Stepwise mutations in a 90-residue minibinder against a GntR C-terminal domain-containing protein

The target was a GntR C-terminal domain-containing protein from Eubacteriales.

Target sequence: MSLPQRGIIVSDLSLQTIIELIQIRKVMEPLLLKPYLHCYNKEILLDFRSRIEQALQNQDYDMLRTLDYDFHKYLYEACSKRHVNKLLSYVSDQFQRIRTQEFYLKQRSISGANGHIEIIDALLNEEFDRVPDLLYEHVREAEQTYCGILLNDVSGLDKK

Starting binder sequence: SKDEKLYKQILKAVREIEDDKDMDEDQKTESLYKLGGIKVRIMRNIKEKRDMIADPSVSEERKAEARYFIKLFKKAKKYTQRVVMEVVNR

Computed backbone of the complex, before any changes:
């Protein structure tokens, strides 16, 4: 296991590889979840929404990351086919492997939480036609952040 | 041309997945991964062509060629998405 070098550190995958997996998630998650958007439990969605809002209010970034993981796991459980759940879980879990400066982790946690609240609200309001685009934009925002980090890291500041 | 070669490569790769009816669960997941990568490539190339069409320095001949390939890549995207759903349901 390699230790962070104060720049951008990923566990056992390069940041470029993680960005490529995020790109696959971006185009596949909306397509694969679309048939199941009406299947989610309103009470569970409200509970996620409340816990996300409280973690935001408390600036509890570790809880925001835990809720991000748990919410995606909940979303993917609706996919009855194991091979679909396995794919989505794999490409989504890569966010949990990124280790970088606290500033970037904090900003990503806040942005992700706000994106999840938008998705939850659309699901609660039965605005199912909007949700594939919200899922796409949620992942695209993360992709843009990590692409920006990659471009800066390519300058060779402290890691090859 | 480079676009024509890419288009043919995409169709061949999707066709090979479509024709492989004896997938186990791990092979289905791997196929969905590959189809996802193919979809990323298609959408990236469509975006590149749209950017070319929006660029006033690009000749009308090259813009017309770009529009032609956008139509082909959109068809490839629909085909890819159909095969995704077939693998999902296998």
């Amino acid at each position: 296991m390699s230790l962070p070098q104060r720049g951008i550190i990923v566990s056992d995958l390069s940041l470029q590889t993680i960005i490529e997996l995020i790109q696959i998630r971006k185009v596949m998650e909306p397509l694969l979840l679309k048939p199941y958007l009406h299947c989610y439990n309103k009470e569970i969605l409200l509970d996620f929404r409340s816990r996300i809002e409280q973690a935001l209010q408390n600036q509890d970034y570790d809880m925001l990351r835990t809720l991000d993981y748990d919410f995606h796991k909940y979303l993917y459980e609706a996919c009855s086919k194991r091979h679909v759940n396995k794919l989505l879980s794999y490409v989504s879990d890569q966010f949990q492997r990124i280790r970088t400066q606290e500033f970037y982790l904090k900003q990503r946690s806040i942005s992700g939480a706000n994106g999840h609240i938008e998705i939850i609200d659309a699901l609660l309001n039965e605005e199912f036609d909007r949700v594939p685009d919200l899922l796409y934009e949620h992942v695209r925002e993360a992709e843009q952040t990590y692409c920006g980090i990659l471009l800066n890291d390519v300058s060779g500041l402290d890691k090859k | 041309s480079k676009d024509e070669k890419l288009y043919k490569q995409i169709l061949k790769a999707v066709r090979e997945i479509e024709d492989d009816k004896d997938m186990d669960e791990d092979q289905k997941t791997e196929s969905l991964y590959k189809l996802g990568g193919i979809k990323v490539r298609i959408m990236r190339n469509i975006k590149e062509k749209r950017d070319m069409i929006a660029d006033p320095s690009v000749s009308e001949e090259r813009k017309a060629e770009a529009r032609y390939f956008i139509k082909l890549f959109k068809k490839a995207k629909k085909y890819t998405q159909r095969v995704v759903m077939e693998v999902v349901n296998r």

Every structure and every outcome below was computed; nothing here was measured in an assay.

Step 1. Predicted binding affinity following tyrosine 33 to phenylalanine and lysine 39 to leucine turned out higher. Both residues sit on the binder's helix 2. Tyr33 had packed against the target's Leu21, Ile24 and Leu87; Phe33 kept Leu87 and took up Tyr90 and Val91. Lys39 had hydrogen-bonded to the backbone of the target's Val27, while Leu39 only packed on that valine. Greasier side chains probably suited these nonpolar neighbors, though the two changes were not separated. Both were carried forward into the new parent.

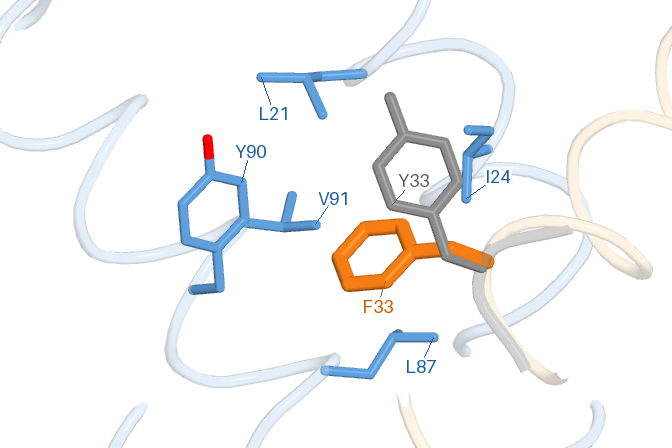
Tyrosine 33 to phenylalanine, with the old side chain in gray, the new one in orange and the target's Leu21, Ile24, Leu87, Tyr90 and Val91 in blue. Dashes in these pictures mark polar contacts in a single prediction; the text goes by what most predictions agree on, which may be fewer bonds.

Step 2. With valine 40 to leucine and valine 84 to arginine, binding was predicted to weaken by a large margin. In the parent, Val40 on helix 2 packed on the target's Gln23, Ile24 and Val27, and Val84 on helix 3 packed on its Met28 and Leu31. The model found no dependable placement for the variant, so its new contacts could not be read. A charged arginine facing Met28 and Leu31 is a likely problem, but leucine 40 may have contributed. The parent was kept.

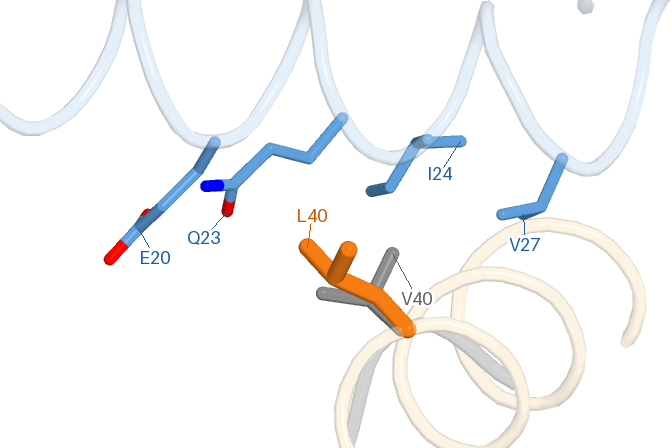
Valine 40 to leucine, laid onto the earlier design's pose, near the target's Glu20, Gln23, Ile24 and Val27.

Step 3. My guess, following the computed ranking, was that threonine 29 to asparagine, leucine 32 to phenylalanine and valine 87 to methionine together weaken binding severely. Thr29 had hydrogen-bonded to the backbone of the target's His83 and packed on His83, Lys86 and Leu87; Asn29 touched only His83. Phe32 gained Leu87 but lost Val84. The binder's backbone at 87 and 88 also lost its hydrogen bonds to His83. That looser hold on His83 may explain the drop, but no single mutation could be blamed. The parent stayed.

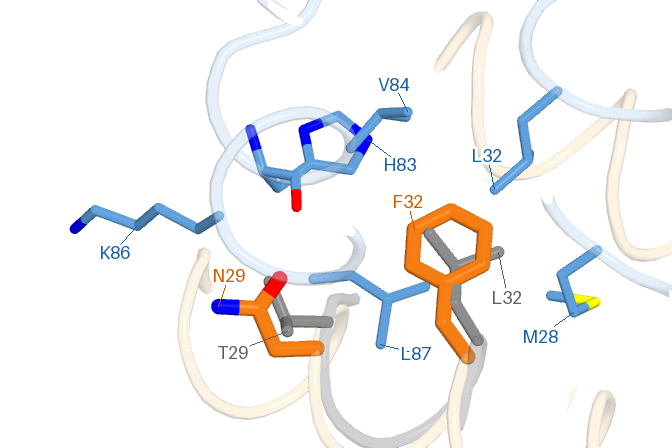
Leucine 32 to phenylalanine and threonine 29 to asparagine, with the target's Met28, Leu32, His83, Val84, Lys86 and Leu87.

Step 4. Next came the binder carrying phenylalanine 33 to methionine and valine 40 to glutamine, which was predicted to underperform the parent in binding the target. Met33 still touched the target's Leu87 and Tyr90, and it swapped Val91 for Leu21 and Ile24. Gln40 kept Gln23 but lost Ile24 and Val27. Losing the aromatic ring at 33 may have mattered, as may the polar group at 40; the pair left this open. Neither mutation was kept.

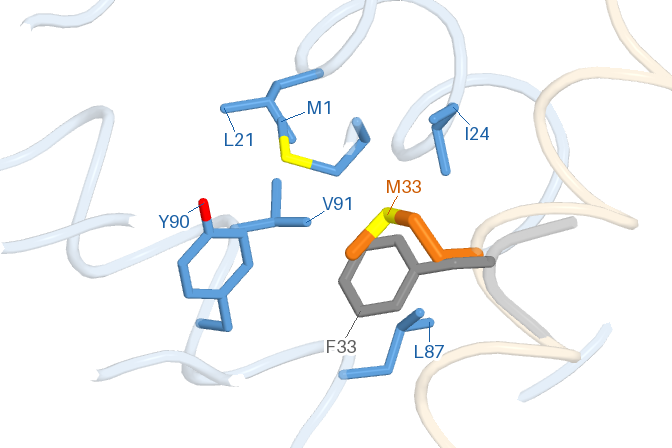
Phenylalanine 33 to methionine, with the target's Met1, Leu21, Ile24, Leu87, Tyr90 and Val91.

Step 5. Threonine 29 to arginine, valine 84 to alanine and asparagine 89 to lysine appeared strongly detrimental to binding in the prediction. Again the model settled on no reliable placement, so only the parent's contacts could guide the reading. Thr29 lay against the target's His83, Lys86 and Leu87, Val84 against its Met28 and Leu31, and Asn89 just grazed its Lys81. The mutations put new positive charges near two target lysines, which would be expected to repel them, while alanine removed nonpolar bulk at 84. The parent was unchanged.

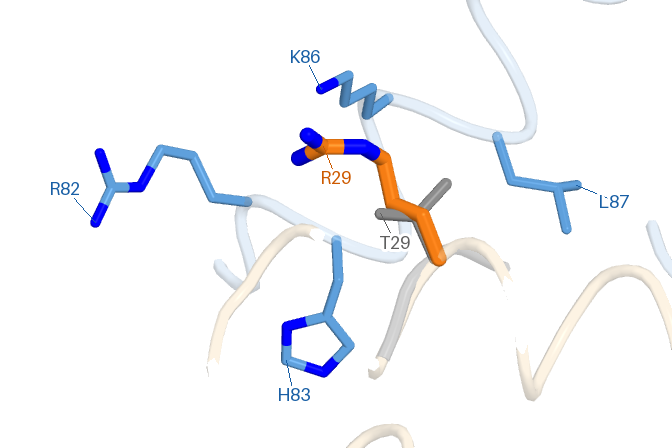
Threonine 29 to arginine, laid onto the earlier design's pose, near the target's Arg82, His83, Lys86 and Leu87.

Step 6. Predicted binding affinity following methionine 43 to phenylalanine and valine 88 to glutamine turned out about unchanged. Phe43 packed on the target's Val27 and Tyr136, just as Met43 had. On helix 3, position 88 kept its backbone hydrogen bond to the target's His83 and its packing on Val84, and the glutamine side chain added a hydrogen bond to the backbone of the target's Leu32. The extra contact brought no visible gain, and the contacts do not show why. The parent was retained.

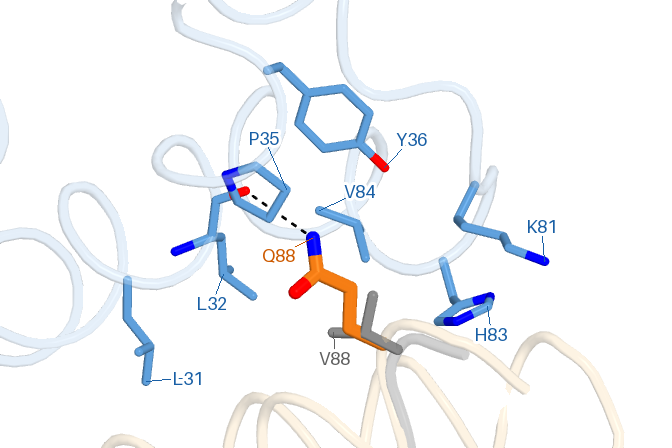
Valine 88 to glutamine, with the target's Leu31, Leu32, Pro35, Tyr36, Lys81, His83 and Val84.

Step 7. With glycine 36 to leucine, asparagine 89 to tryptophan and arginine 90 to histidine, binding was predicted to weaken. Leu36 gained packing on the target's Ile24, Val27, Met28 and Leu87, and Trp89 on its Pro35, Tyr36 and Lys81; His90 held no steady contact. Meanwhile the binder's Leu32 lost the target's Met28 and His83, and Phe33 lost Val91. The added bulk may have disturbed neighbors that already fitted well. None of the three went forward.

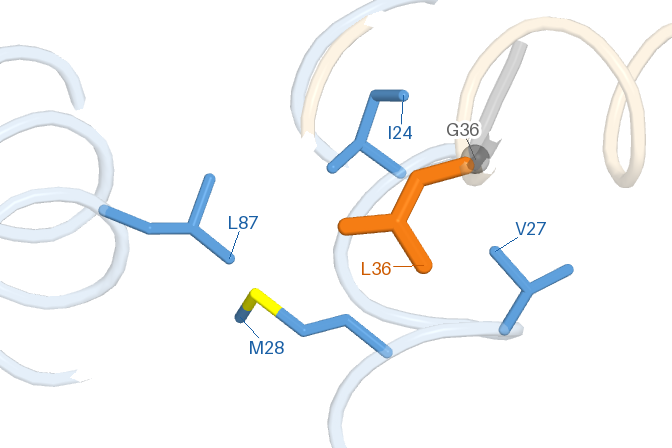
Glycine 36 to leucine, with the target's Ile24, Val27, Met28 and Leu87.

Step 8. My guess, again from the prediction, was that threonine 29 to aspartate, phenylalanine 33 to valine and valine 88 to isoleucine weaken binding greatly. Asp29 formed a salt bridge with the target's Lys86 and a hydrogen bond to His83, but the binder's Asp26 lost its own salt bridge with Lys86. Val33 left Leu87, Tyr90 and Val91 for the target's Leu3 and Pro4, and the backbone hydrogen bond from 88 to His83 vanished. The small valine probably could not fill phenylalanine's place, although the effects were not isolated. The parent stayed as it was.

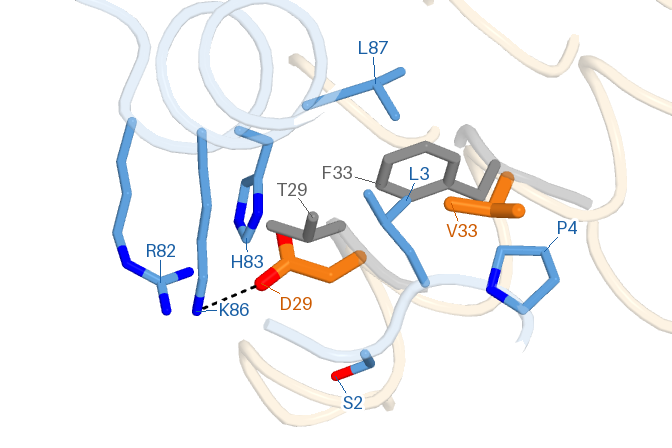
Phenylalanine 33 to valine and threonine 29 to aspartate, with the target's Ser2, Leu3, Pro4, Arg82, His83, Lys86 and Leu87.

Step 9. The following binder carried glutamate 25 to serine, lysine 28 to tyrosine and valine 87 to asparagine, and it was predicted to underperform the parent in binding the target. Glu25 had hydrogen-bonded to the target's His83; Ser25 bonded to Arg82 instead. Tyr28 still packed on His83, and Asn87 added a side-chain hydrogen bond there, but the backbone bond from Val88 was lost. Serine, shorter and uncharged, may be a poor stand-in for glutamate, though the other two mutations remain possible causes. The parent was kept.

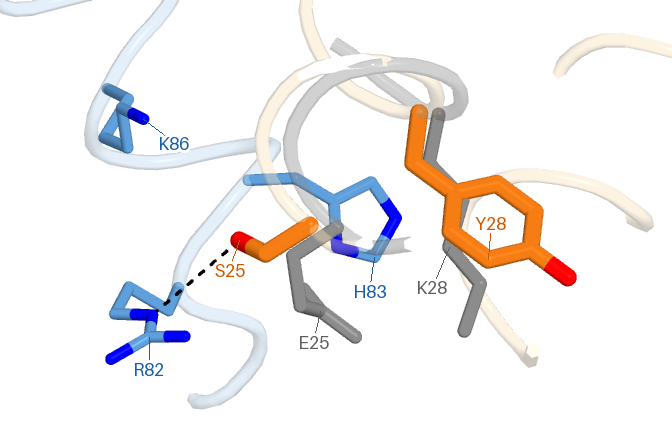
Glutamate 25 to serine and lysine 28 to tyrosine, with the target's Arg82, His83 and Lys86.

Step 10. Glutamate 25 to aspartate, threonine 29 to arginine and methionine 52 to glutamate appeared badly detrimental to binding in the prediction. Asp25 only grazed the target's Arg82 and His83. Arg29 packed on Lys86 and Leu87 but gave up His83, and the binder's Asp26 lost its salt bridge with Lys86. Residue 52 had no steady target contact before or after. Arginine beside the target's Lys86 again suggests a clash of like charges, with the shorter Asp25 a second suspect. Nothing was carried forward.

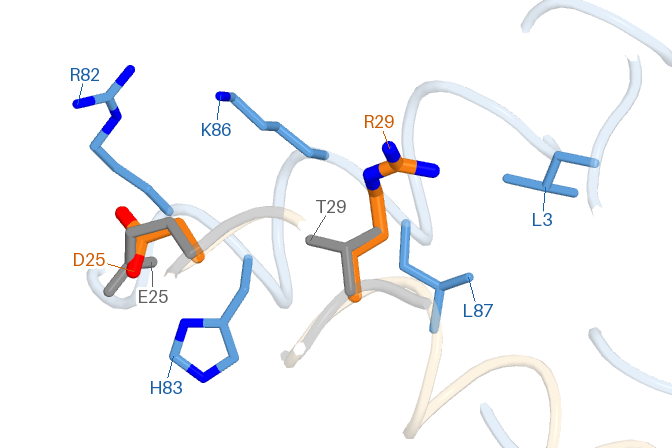
Threonine 29 to arginine and glutamate 25 to aspartate, with the target's Leu3, Arg82, His83, Lys86 and Leu87.

Step 11. Predicted binding affinity following valine 40 to alanine, methionine 43 to aspartate and methionine 85 to tyrosine turned out higher. Ala40 kept the target's Gln23 but gave up Ile24 and Val27. Asp43 held the packing on Val27 and Tyr136 and added a salt bridge with Lys26 and a hydrogen bond to Tyr136. On helix 3, Tyr85 kept Leu31, gained Pro35 and hydrogen-bonded to the backbone of Leu31. The new polar and charged pairings probably outweighed the lost packing, but the three mutations were not tested apart. All three joined the parent.

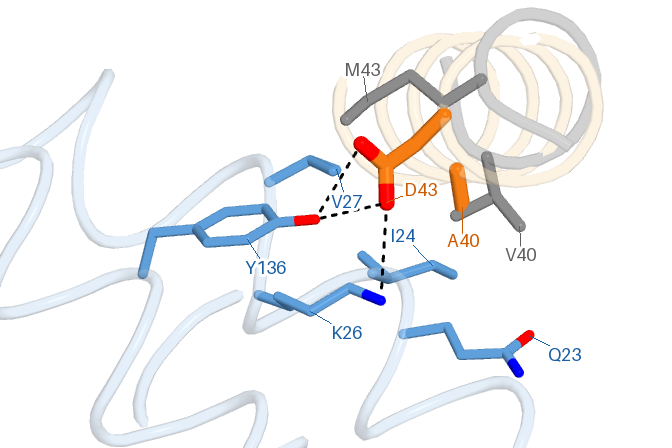
Methionine 43 to aspartate and valine 40 to alanine, with the target's Gln23, Ile24, Lys26, Val27 and Tyr136.

Step 12. With threonine 29 to valine and glycine 37 to valine, binding was predicted to hold about steady. Val29 lost the hydrogen bond to the backbone of the target's His83 but still packed on His83 and Lys86. Val37 gained packing on Ile24. Valine is close to threonine in size, which may be why the swap was tolerated. The parent did not change.

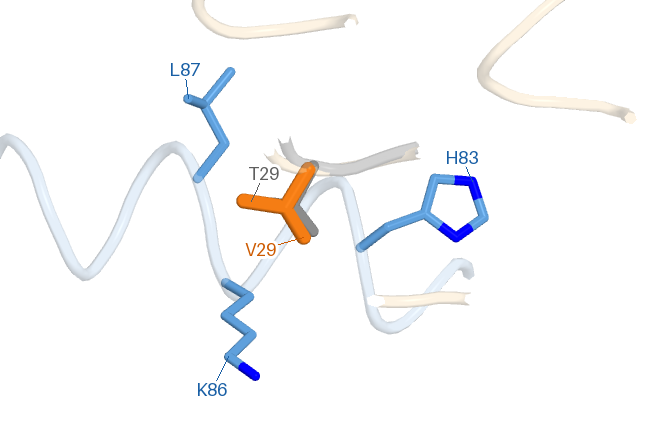
Threonine 29 to valine, with the target's His83, Lys86 and Leu87.

Step 13. My guess, in line with the prediction, was that proline 56 to glycine, glutamate 86 to glutamine and asparagine 89 to aspartate leave binding about unchanged. Residues 56 and 86 had no steady target contact in either version, and position 89 only grazed the target's Lys81 both times. With so little at the interface altered, a flat result made sense. The parent remained.

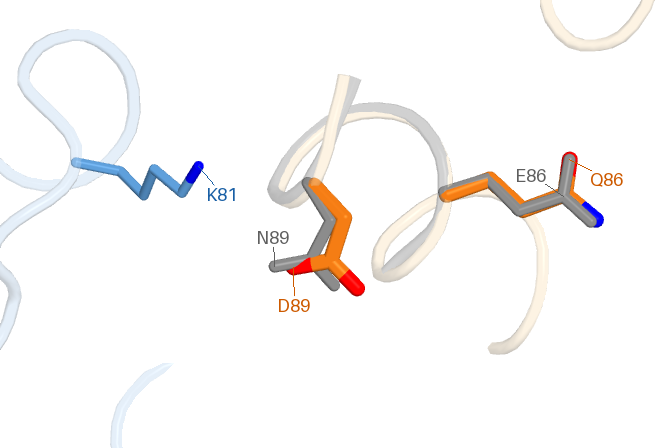
Asparagine 89 to aspartate and glutamate 86 to glutamine, with the target's Lys81.

Step 14. Then came the binder carrying aspartate 3 to asparagine and glycine 37 to valine, which was predicted roughly to match the parent in binding the target. Residue 3, on helix 1, made no steady target contact. Val37 packed on the target's Ile24, and Phe33 picked up Leu21 and Ile24 while losing Tyr90. Gains and losses may simply have balanced. The parent was retained.

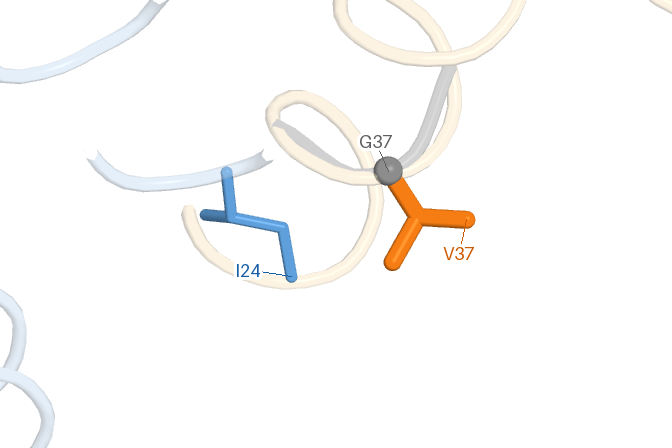
Glycine 37 to valine, with the target's Ile24.

Step 15. Glutamine 9 to glutamate, isoleucine 53 to valine and phenylalanine 69 to tyrosine appeared inconsequential for binding in the prediction. None of these positions held a steady target contact before or after, which fits the outcome. The parent stayed.

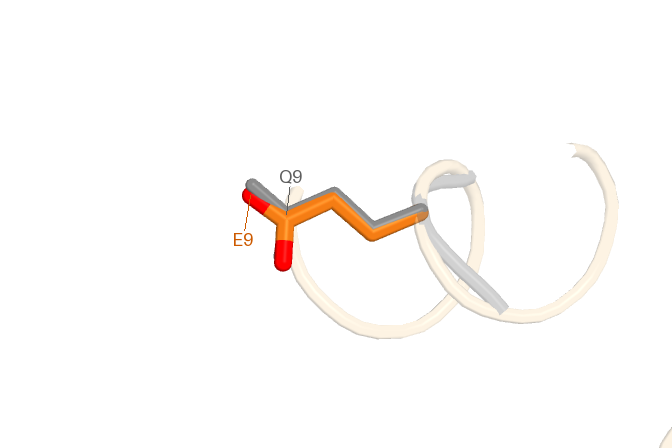
Glutamine 9 to glutamate, with no target residue close enough to be drawn.

Step 16. Predicted binding affinity following valine 14 to alanine and glycine 37 to valine turned out about unchanged. Residue 14 lay away from the target. Val37 again packed on the target's Ile24, and Phe33 again gained Leu21 and Ile24, so this extra nonpolar contact seems to add little. Neither mutation was adopted.

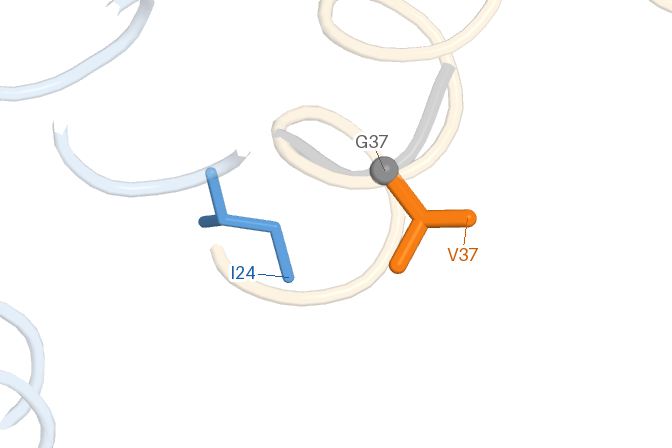
Glycine 37 to valine, with the target's Ile24, in the binder that also carried valine 14 to alanine.

Step 17. With glutamate 25 to aspartate, phenylalanine 33 to isoleucine and aspartate 43 to lysine, binding was predicted to weaken drastically. Asp25 only skimmed the target's Arg82 and His83. Ile33 kept Leu87 but lost Tyr90 and Val91. Lys43 kept Tyr136 but lost Val27 and the salt bridge with Lys26. Placing lysine near the target's Lys26 swaps attraction for repulsion, a plausible contributor among three. The parent was kept.

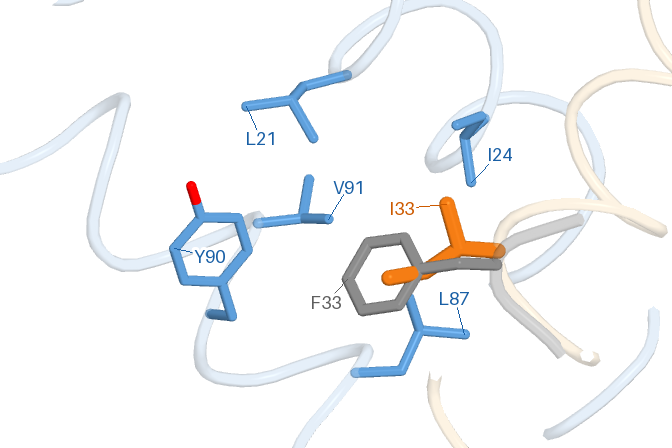
Phenylalanine 33 to isoleucine, with the target's Leu21, Ile24, Leu87, Tyr90 and Val91.

Step 18. My guess, as the prediction had it, was that methionine 23 to leucine, threonine 29 to valine and lysine 71 to arginine leave binding about unchanged. Residues 23 and 71 made no steady target contact. Val29 once more lost the hydrogen bond to the backbone of the target's His83 while keeping its packing on His83 and Lys86, so that bond looks dispensable. The parent stood.

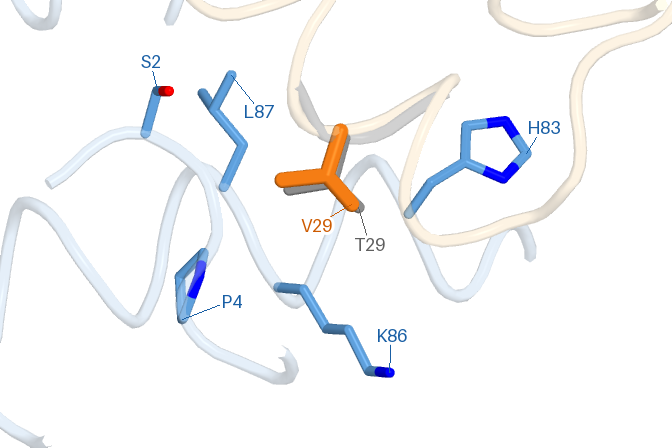
Threonine 29 to valine, with the target's Ser2, Pro4, His83, Lys86 and Leu87.

The best predicted design was therefore the parent from step 11, carrying Phe33, Leu39, Ala40, Asp43 and Tyr85. It was predicted to bind better than the starting binder.

Final binder sequence: SKDEKLYKQILKAVREIEDDKDMDEDQKTESLFKLGGILARIDRNIKEKRDMIADPSVSEERKAEARYFIKLFKKAKKYTQRVVYEVVNR

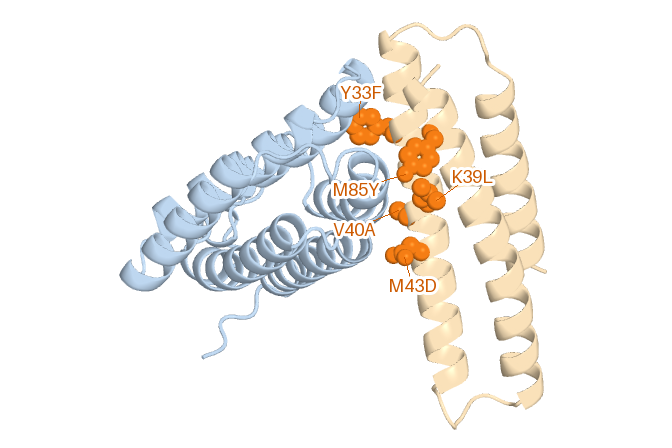
The whole final complex, with the target in pale blue, the binder in pale orange and the side chains that differ from the start as orange spheres.

Taken together, the predictions favor a binder whose helices 2 and 3 carry the interface. Position 33 should be aromatic, and phenylalanine served best against the target's Leu87, Tyr90 and Val91; methionine, valine and isoleucine all appeared in weaker variants, though always with other mutations. Position 43 favors a negative charge facing the target's Lys26, and lysine there is best avoided. Tyrosine at 85 and alanine at 40 arrived with that aspartate, so their separate worth is unknown; leucine and glutamine at 40 occurred only in weaker designs.

Around the target's His83 and Lys86, the predictions favor keeping glutamate at 25 and aspartate at 26. Position 29 accepts threonine or valine, while asparagine, aspartate and arginine there all came with large predicted losses. Valine at 84 is worth keeping against Met28 and Leu31, since arginine and alanine both featured in large losses. Extra bulk is no sure gain: valine at 37 added contact without predicted benefit, and leucine at 36 came in a weaker variant. Mutations away from the target did little when tested without changes at the interface.